Biochemist: An exposed methionine, with its long, flexible, oily side chain, stands out at this site on a domain of enterobactin synthase component F from Roseobacteraceae.

The target sequence is: MTQSLTADEQKMAAIWSNVLGCEVSDPEANFMDLGGSSLLAAQVAKTATTQFGTKISVVDVIVAQSLREFVGELETA

The starting minibinder, 74 residues long, is: SEERRLRAIAIYRALKEIAAEVGDPELAGVDISLMPLSLAEELYDLLQQAKTMRQRRIIMRIFIRRYRRILRSQ

Modelled complex:
Amino acid sequence: MTQSLTADEQKMAAIWSNVLGCEVSDPEANFMDLGGSSLLAAQVAKTATTQFGTKISVVDVIVAQSLREFVGELETA
Amino acid sequence: SEERRLRAIAIYRALKEIAAEVGDPELAGVDISLMPLSLAEELYDLLQQAKTMRQRRIIMRIFIRRYRRILRSQ
């Protein structure tokens, strides 16, 4: 059974999917394991900053352990 | 060019200093001076953006593993 994503997680998953060119739906997905790079992470950071209204850095994306952890970090920032 | 060469020397020197500060055993067997310049520049740029030693350790491990993977594919 796949875990359901929250609205914010769905929004972030859409950003990752668009940047990576593949469907991202697993809350445990790791950006770098899915084929991410620093260039792609910069694109995520730029788009996510705009869509979530908070500053997100390239490093934040690269070091995030999972989609769910990353979104959770934004909610407490 | 001489300007590009000097910048590369500075980058590799900085990466070696950061690797020593991190002290991760996974890094011990790696000759950073042999890392392709483009990879070293990307690593250096990310390390300057990192705010904690834990972030630097994670970034270093990611890039060292990537570099090792490149070596194994040759």

How do they meet?

Structural biologist: Every structure and binding effect here is computed, not measured. That methionine, the target's M32, joins V59, I62 and V63 in a hydrophobic patch, covered by L46 from the binder's second helix and Q55, I58, I59 and I62 from its third. Both chains have an I62. The binder's E42 hydrogen-bonds to the target's S38, including its backbone.

Biochemist: What happens with A50Q and I62E in the binder?

Structural biologist: The predicted loss is large. A50, in a loop, grazes the target's V59, while the binder's I62 rests against the target's M32 and I62. The variant cannot be placed reliably. Burying a charge among oily side chains is probably costly, though either swap could be responsible.

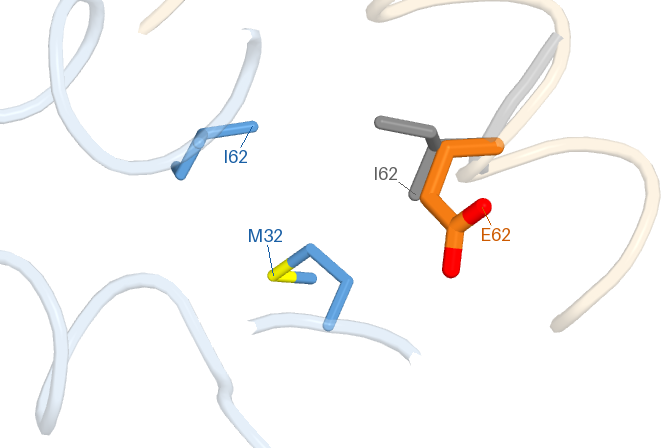
I62E laid onto the earlier design's pose near the target's M32 and I62, with the old side chain gray, the new one orange and target residues blue. In every panel, a dashed line is a polar contact in that particular model; the text goes by what most predictions agree on, which may be fewer bonds.

Biochemist: And A50P with Q55W?

Structural biologist: That pair is expected to reduce affinity sharply. Both original residues meet the target's V59, Q55 more closely, and the variant has no dependable docking position. Proline may distort the loop, or tryptophan may need more room than glutamine leaves.

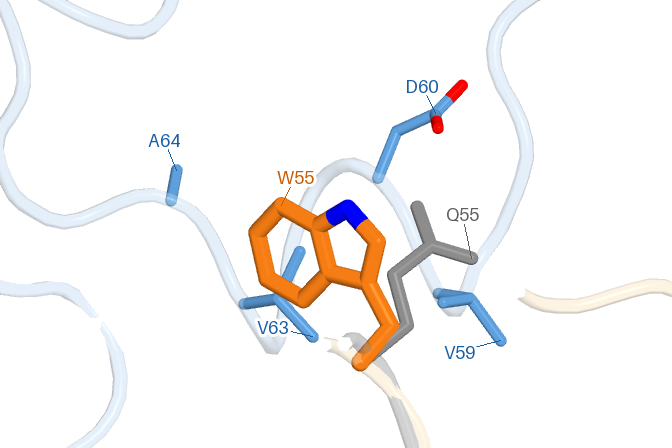
Q55W laid onto the earlier design's pose beside the target's V59, D60, V63 and A64.

Biochemist: How about E42L and R66K?

Structural biologist: Predicted binding is greatly reduced, and the arrangement becomes uncertain. Leucine's side chain cannot make the hydrogen bonds that E42 offers the target's S38. Lysine keeps the charge of R66, on the third helix, which only brushes the target's M32, G36 and S37. I suspect E42L, but the effects are not separated.

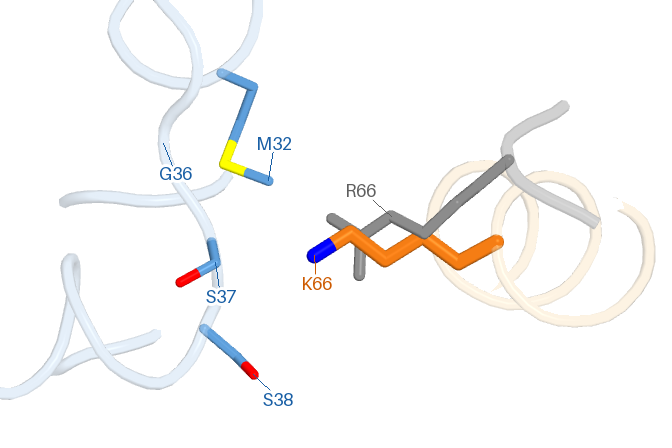
R66K with the target's M32, G36, S37 and S38.

Biochemist: What of L46D together with I62V?

Structural biologist: By the model, this variant is far less likely to bind. L46 lies against the target's S38 and I62, so aspartate would bring charge to a partly oily surface. Valine shortens the side chain facing the target's M32. No trustworthy complex emerges to show which matters.

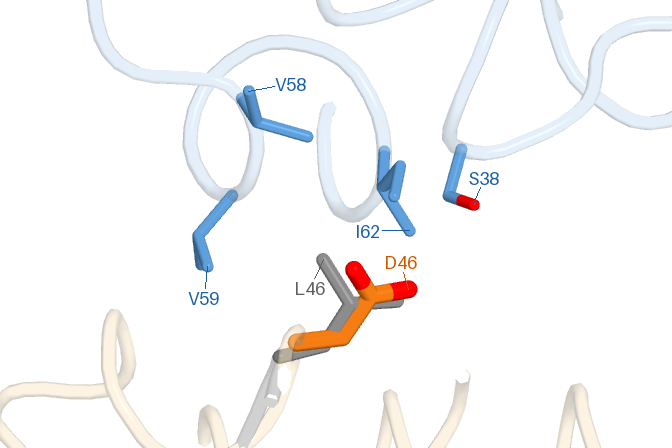
L46D laid onto the earlier design's pose near the target's S38, V58, V59 and I62.

Biochemist: Suppose the swaps are E42S and R66W.

Structural biologist: They bring a large predicted loss, with no settled binding position. Serine can hydrogen-bond but may be too short to reach the target's S38. Tryptophan, meanwhile, puts a rigid double ring where a flexible arginine skims the target.

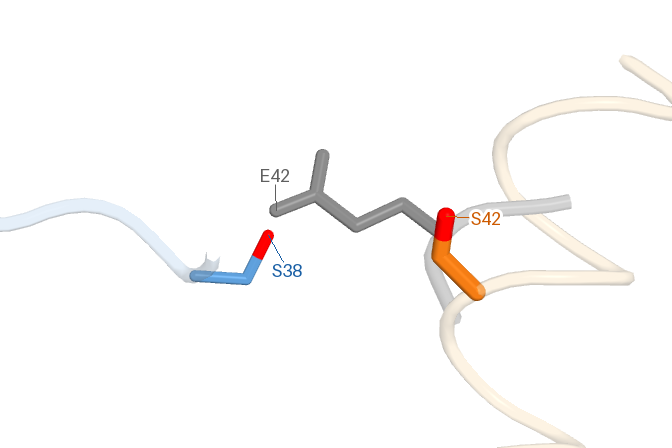
E42S beside the target's S38.

Biochemist: What does I59A do alone?

Structural biologist: It is expected to reduce affinity. The binder's I59 nestles against the target's V59 and V63, and with alanine the model is unsure where the binder sits. A lone methyl group presumably leaves those valines poorly covered.

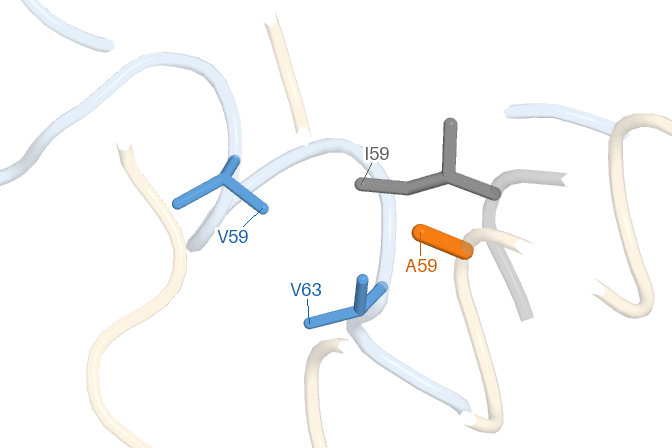
I59A with the target's V59 and V63.

Biochemist: And A50M by itself?

Structural biologist: Predicted binding is much reduced, and the placement is unreliable. Alanine's faint contact with the target's V59 hardly explains so large an effect. Perhaps methionine crowds the interface or disturbs the loop. Since this position matters alone, the earlier A50 swaps could account for their pairs' losses.

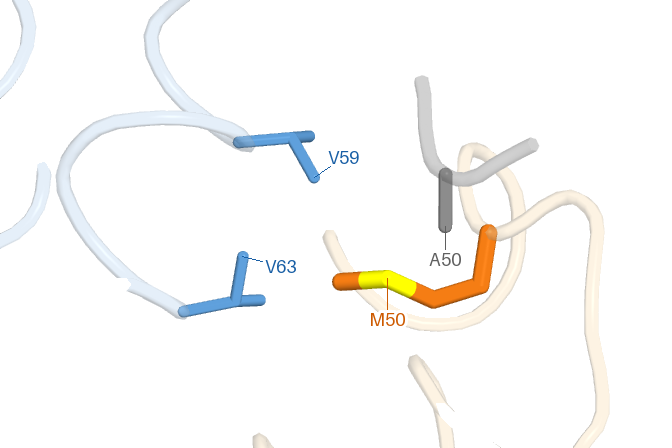
A50M near the target's V59 and V63.

Biochemist: What about combining E42D and I62F?

Structural biologist: The model makes that variant much less likely to bind and finds no convincing fit. Aspartate keeps the charge but is one carbon shorter, possibly falling short of the target's S38. Phenylalanine stays hydrophobic but may be too bulky against the target's M32 and I62.

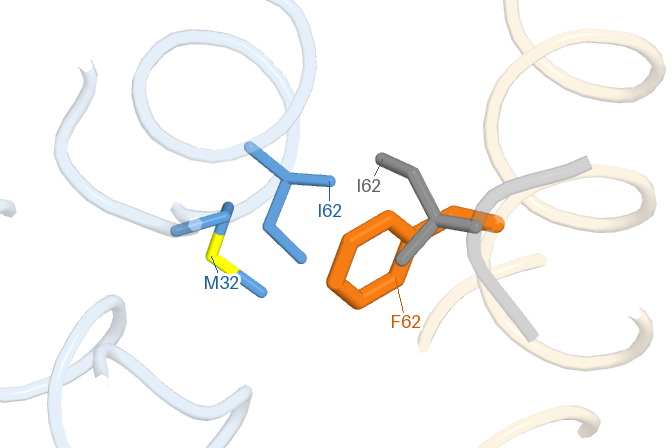
I62F with the target's M32 and I62.

Biochemist: And E42D paired with R66Y?

Structural biologist: Again the predicted loss is large and the docking uncertain. Tyrosine removes the positive charge near the target's M32, G36 and S37. The shortened acid facing S38 is common to both E42D variants, which makes it a suspect without isolating it.

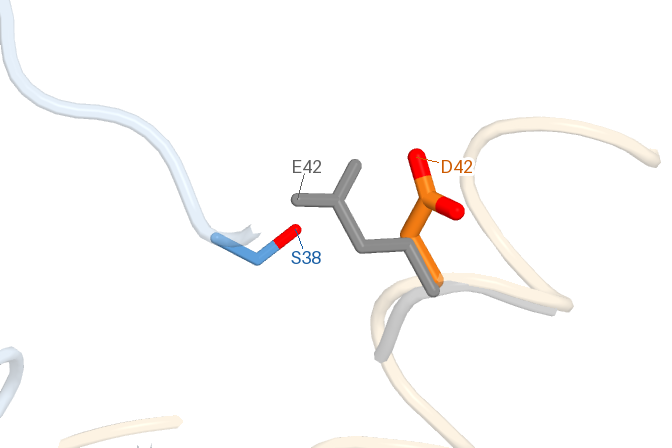
E42D laid onto the earlier design's pose beside the target's S38.

Biochemist: How does E42R fare alone?

Structural biologist: Predicted binding is reduced, with no well-defined complex. Arginine has length, but its side chain donates hydrogen bonds where glutamate accepts them. I infer that the target's S38 suits an acceptor with glutamate's reach, which fits the leucine, serine and aspartate variants too.

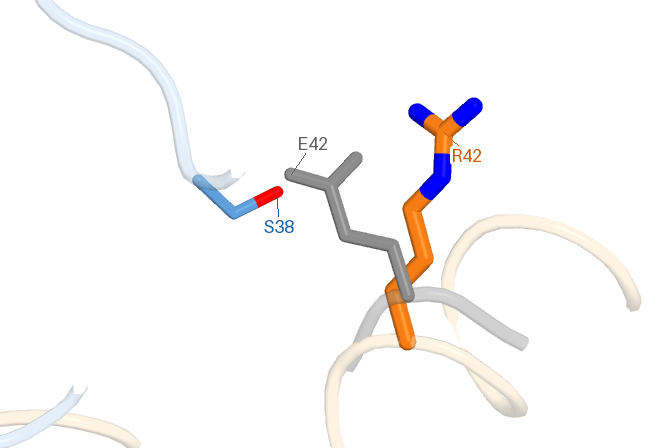
E42R beside the target's S38.

Biochemist: What comes of M60L and F63Y?

Structural biologist: They give a predicted gain, and this variant becomes the current lead. Both lie on the third helix. Position 60 has no lasting target contact as methionine or leucine. F63 has none either, whereas tyrosine, with its added hydroxyl, just reaches the target's S38. So light a touch explains little, and neither swap can take the credit alone.

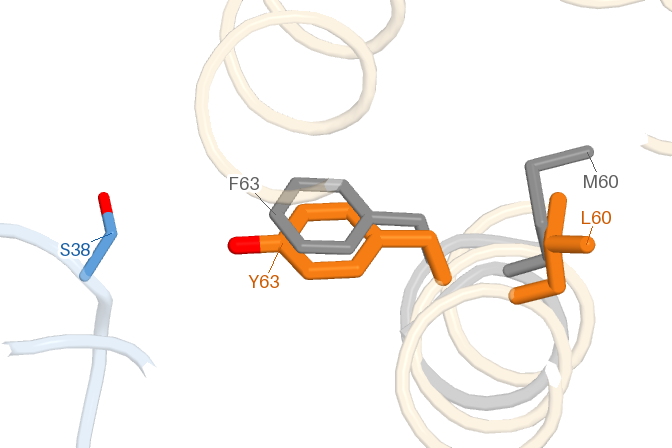
F63Y and M60L, with the target's S38.

Biochemist: With those carried forward, what does L46V do?

Structural biologist: It is expected to enhance affinity substantially, and it joins the current lead. Valine leans on the target's I62 just as leucine does. The new contacts are elsewhere: the binder's R66 hydrogen-bonds to the backbone of the target's M32, and the binder's R69 forms a salt bridge with the target's D33. The shorter side chain may let the binder settle so that those arginines reach their partners.

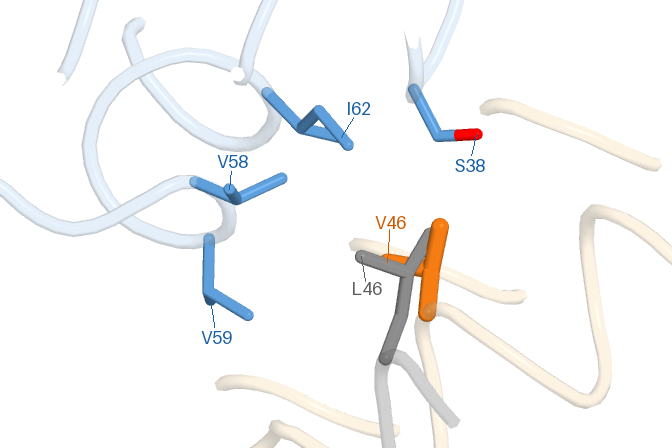
L46V with the target's S38, V58, V59 and I62.

Biochemist: How do E42P and A50V compare with that design?

Structural biologist: Predicted binding is heavily reduced, and the model cannot seat the variant with any certainty. In the current lead, E42 lies against the target's S37 and S38 and hydrogen-bonds to the S38 backbone. Proline lacks that acceptor and may kink the helix. Valine also adds branching where alanine grazes the target's V59.

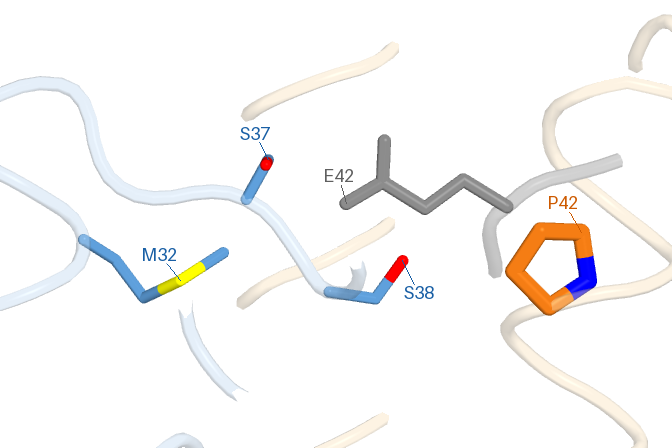
E42P near the target's M32, S37 and S38.

Biochemist: What about E2L?

Structural biologist: Predicted binding is essentially unchanged, so the current lead stays. This position on the first helix makes no sustained target contact with either side chain, which probably explains why trading a charge for a hydrocarbon matters so little.

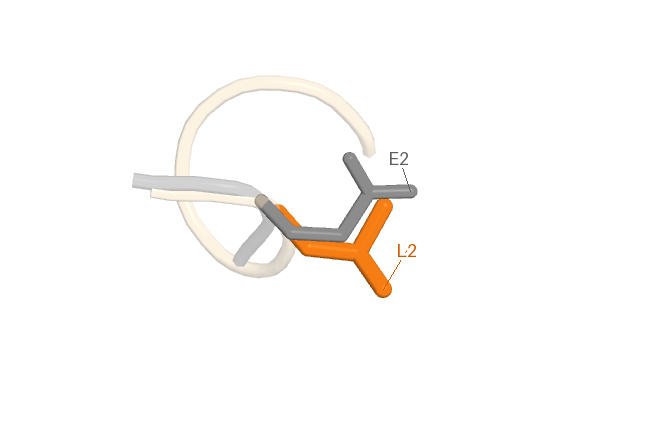
E2L, with no target residue close enough to be drawn.

Biochemist: And L34A with I62A?

Structural biologist: The predicted gain is large, and both swaps enter the current lead. Position 34, in a loop, has no steady target contact before or after. The binder's A62 still meets the target's M32 but gives up the target's I62. Elsewhere, the binder's Q55 gains contact with the target's V63, R65 forms a salt bridge with D33, and R69 hydrogen-bonds to the M32 backbone. The binder's R66 loses its hydrogen bonds to the backbones of M32 and G36.

A small side chain at 62 may let the third helix reseat itself. That is compatible with the glutamate, valine and phenylalanine variants, but none of these swaps appears alone, and L34A could contribute.

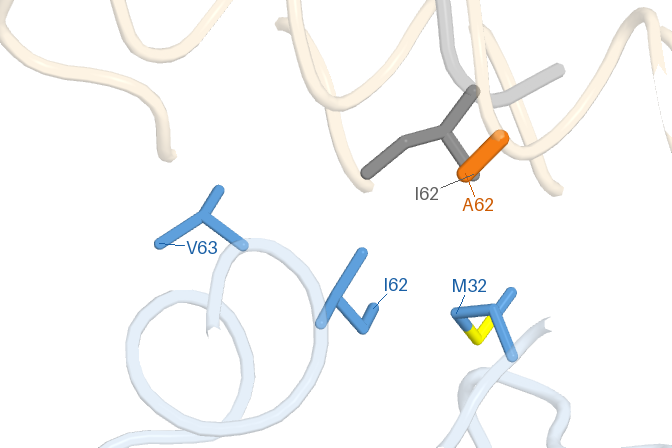
I62A with the target's M32, I62 and V63.

Biochemist: What do Q49D and I59K do?

Structural biologist: This variant is far less likely to bind, by the model, and has no secure placement. Q49, on the second helix, lightly touches the target's V58 and V59, while I59 covers its V63. Both swaps bring charge toward valines, which cannot compensate for lost water. Together with I59A, this suggests position 59 needs hydrophobic bulk.

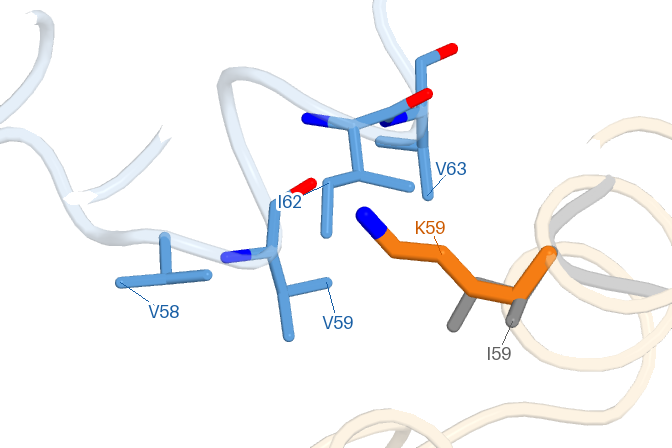
I59K laid onto the earlier design's pose near the target's V58, V59, I62 and V63.

Biochemist: And A50G with R65E?

Structural biologist: They are expected to reduce affinity greatly. Glycine keeps alanine's faint contact with the target's V59, but E65 loses the salt bridge to the target's D33 and makes no stable contact in its place. Repulsion between the acids is a plausible cause, although glycine might also loosen the loop.

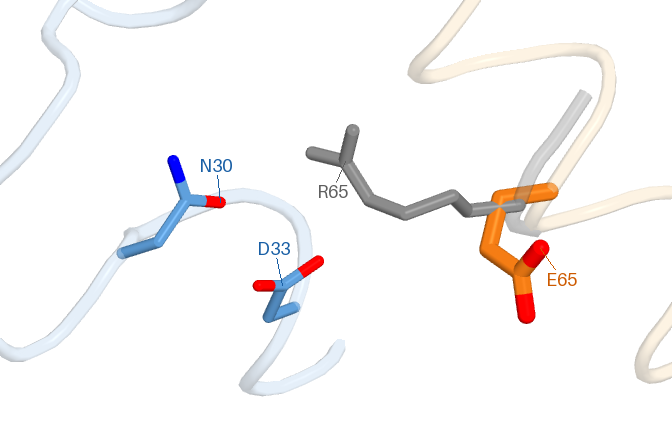
R65E with the target's N30 and D33.

Biochemist: Which design is best overall?

Structural biologist: The one carrying L34A, L46V, M60L, I62A and F63Y. Its predicted binding is greatly improved over the start, and its interface is modelled with confidence.

Its sequence is: SEERRLRAIAIYRALKEIAAEVGDPELAGVDISAMPLSLAEELYDVLQQAKTMRQRRIILRAYIRRYRRILRSQ

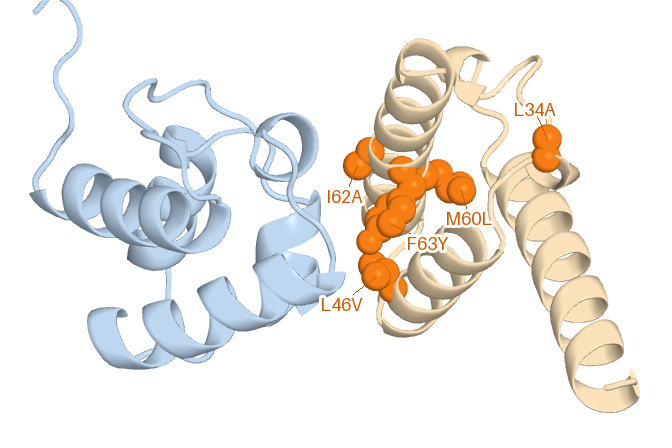
The whole final complex, with the target pale blue, the binder pale orange and side chains that differ from the start as orange spheres.

Biochemist: So what does this target want from a binder?

Structural biologist: The predictions favor a closely fitted hydrophobic center with polar contacts around it. The binder's I58 and I59 cover the target's V63, Q55 lies across V59 and V63, and a compact valine at 46 meets the target's I62. A small A62 and an aromatic Y63 sit against the target's M32, though each arrives with a second swap.

Around that center, they favor glutamate at binder position 42 to hydrogen-bond with the target's S38, and arginines at 65 and 69 to pair with its D33, with R69 also reaching the M32 backbone. They argue for keeping alanine at 50, and against replacing E42 or trimming I59. Charge on the hydrophobic patch and an acid facing D33 also look worth avoiding, though that evidence comes from paired swaps.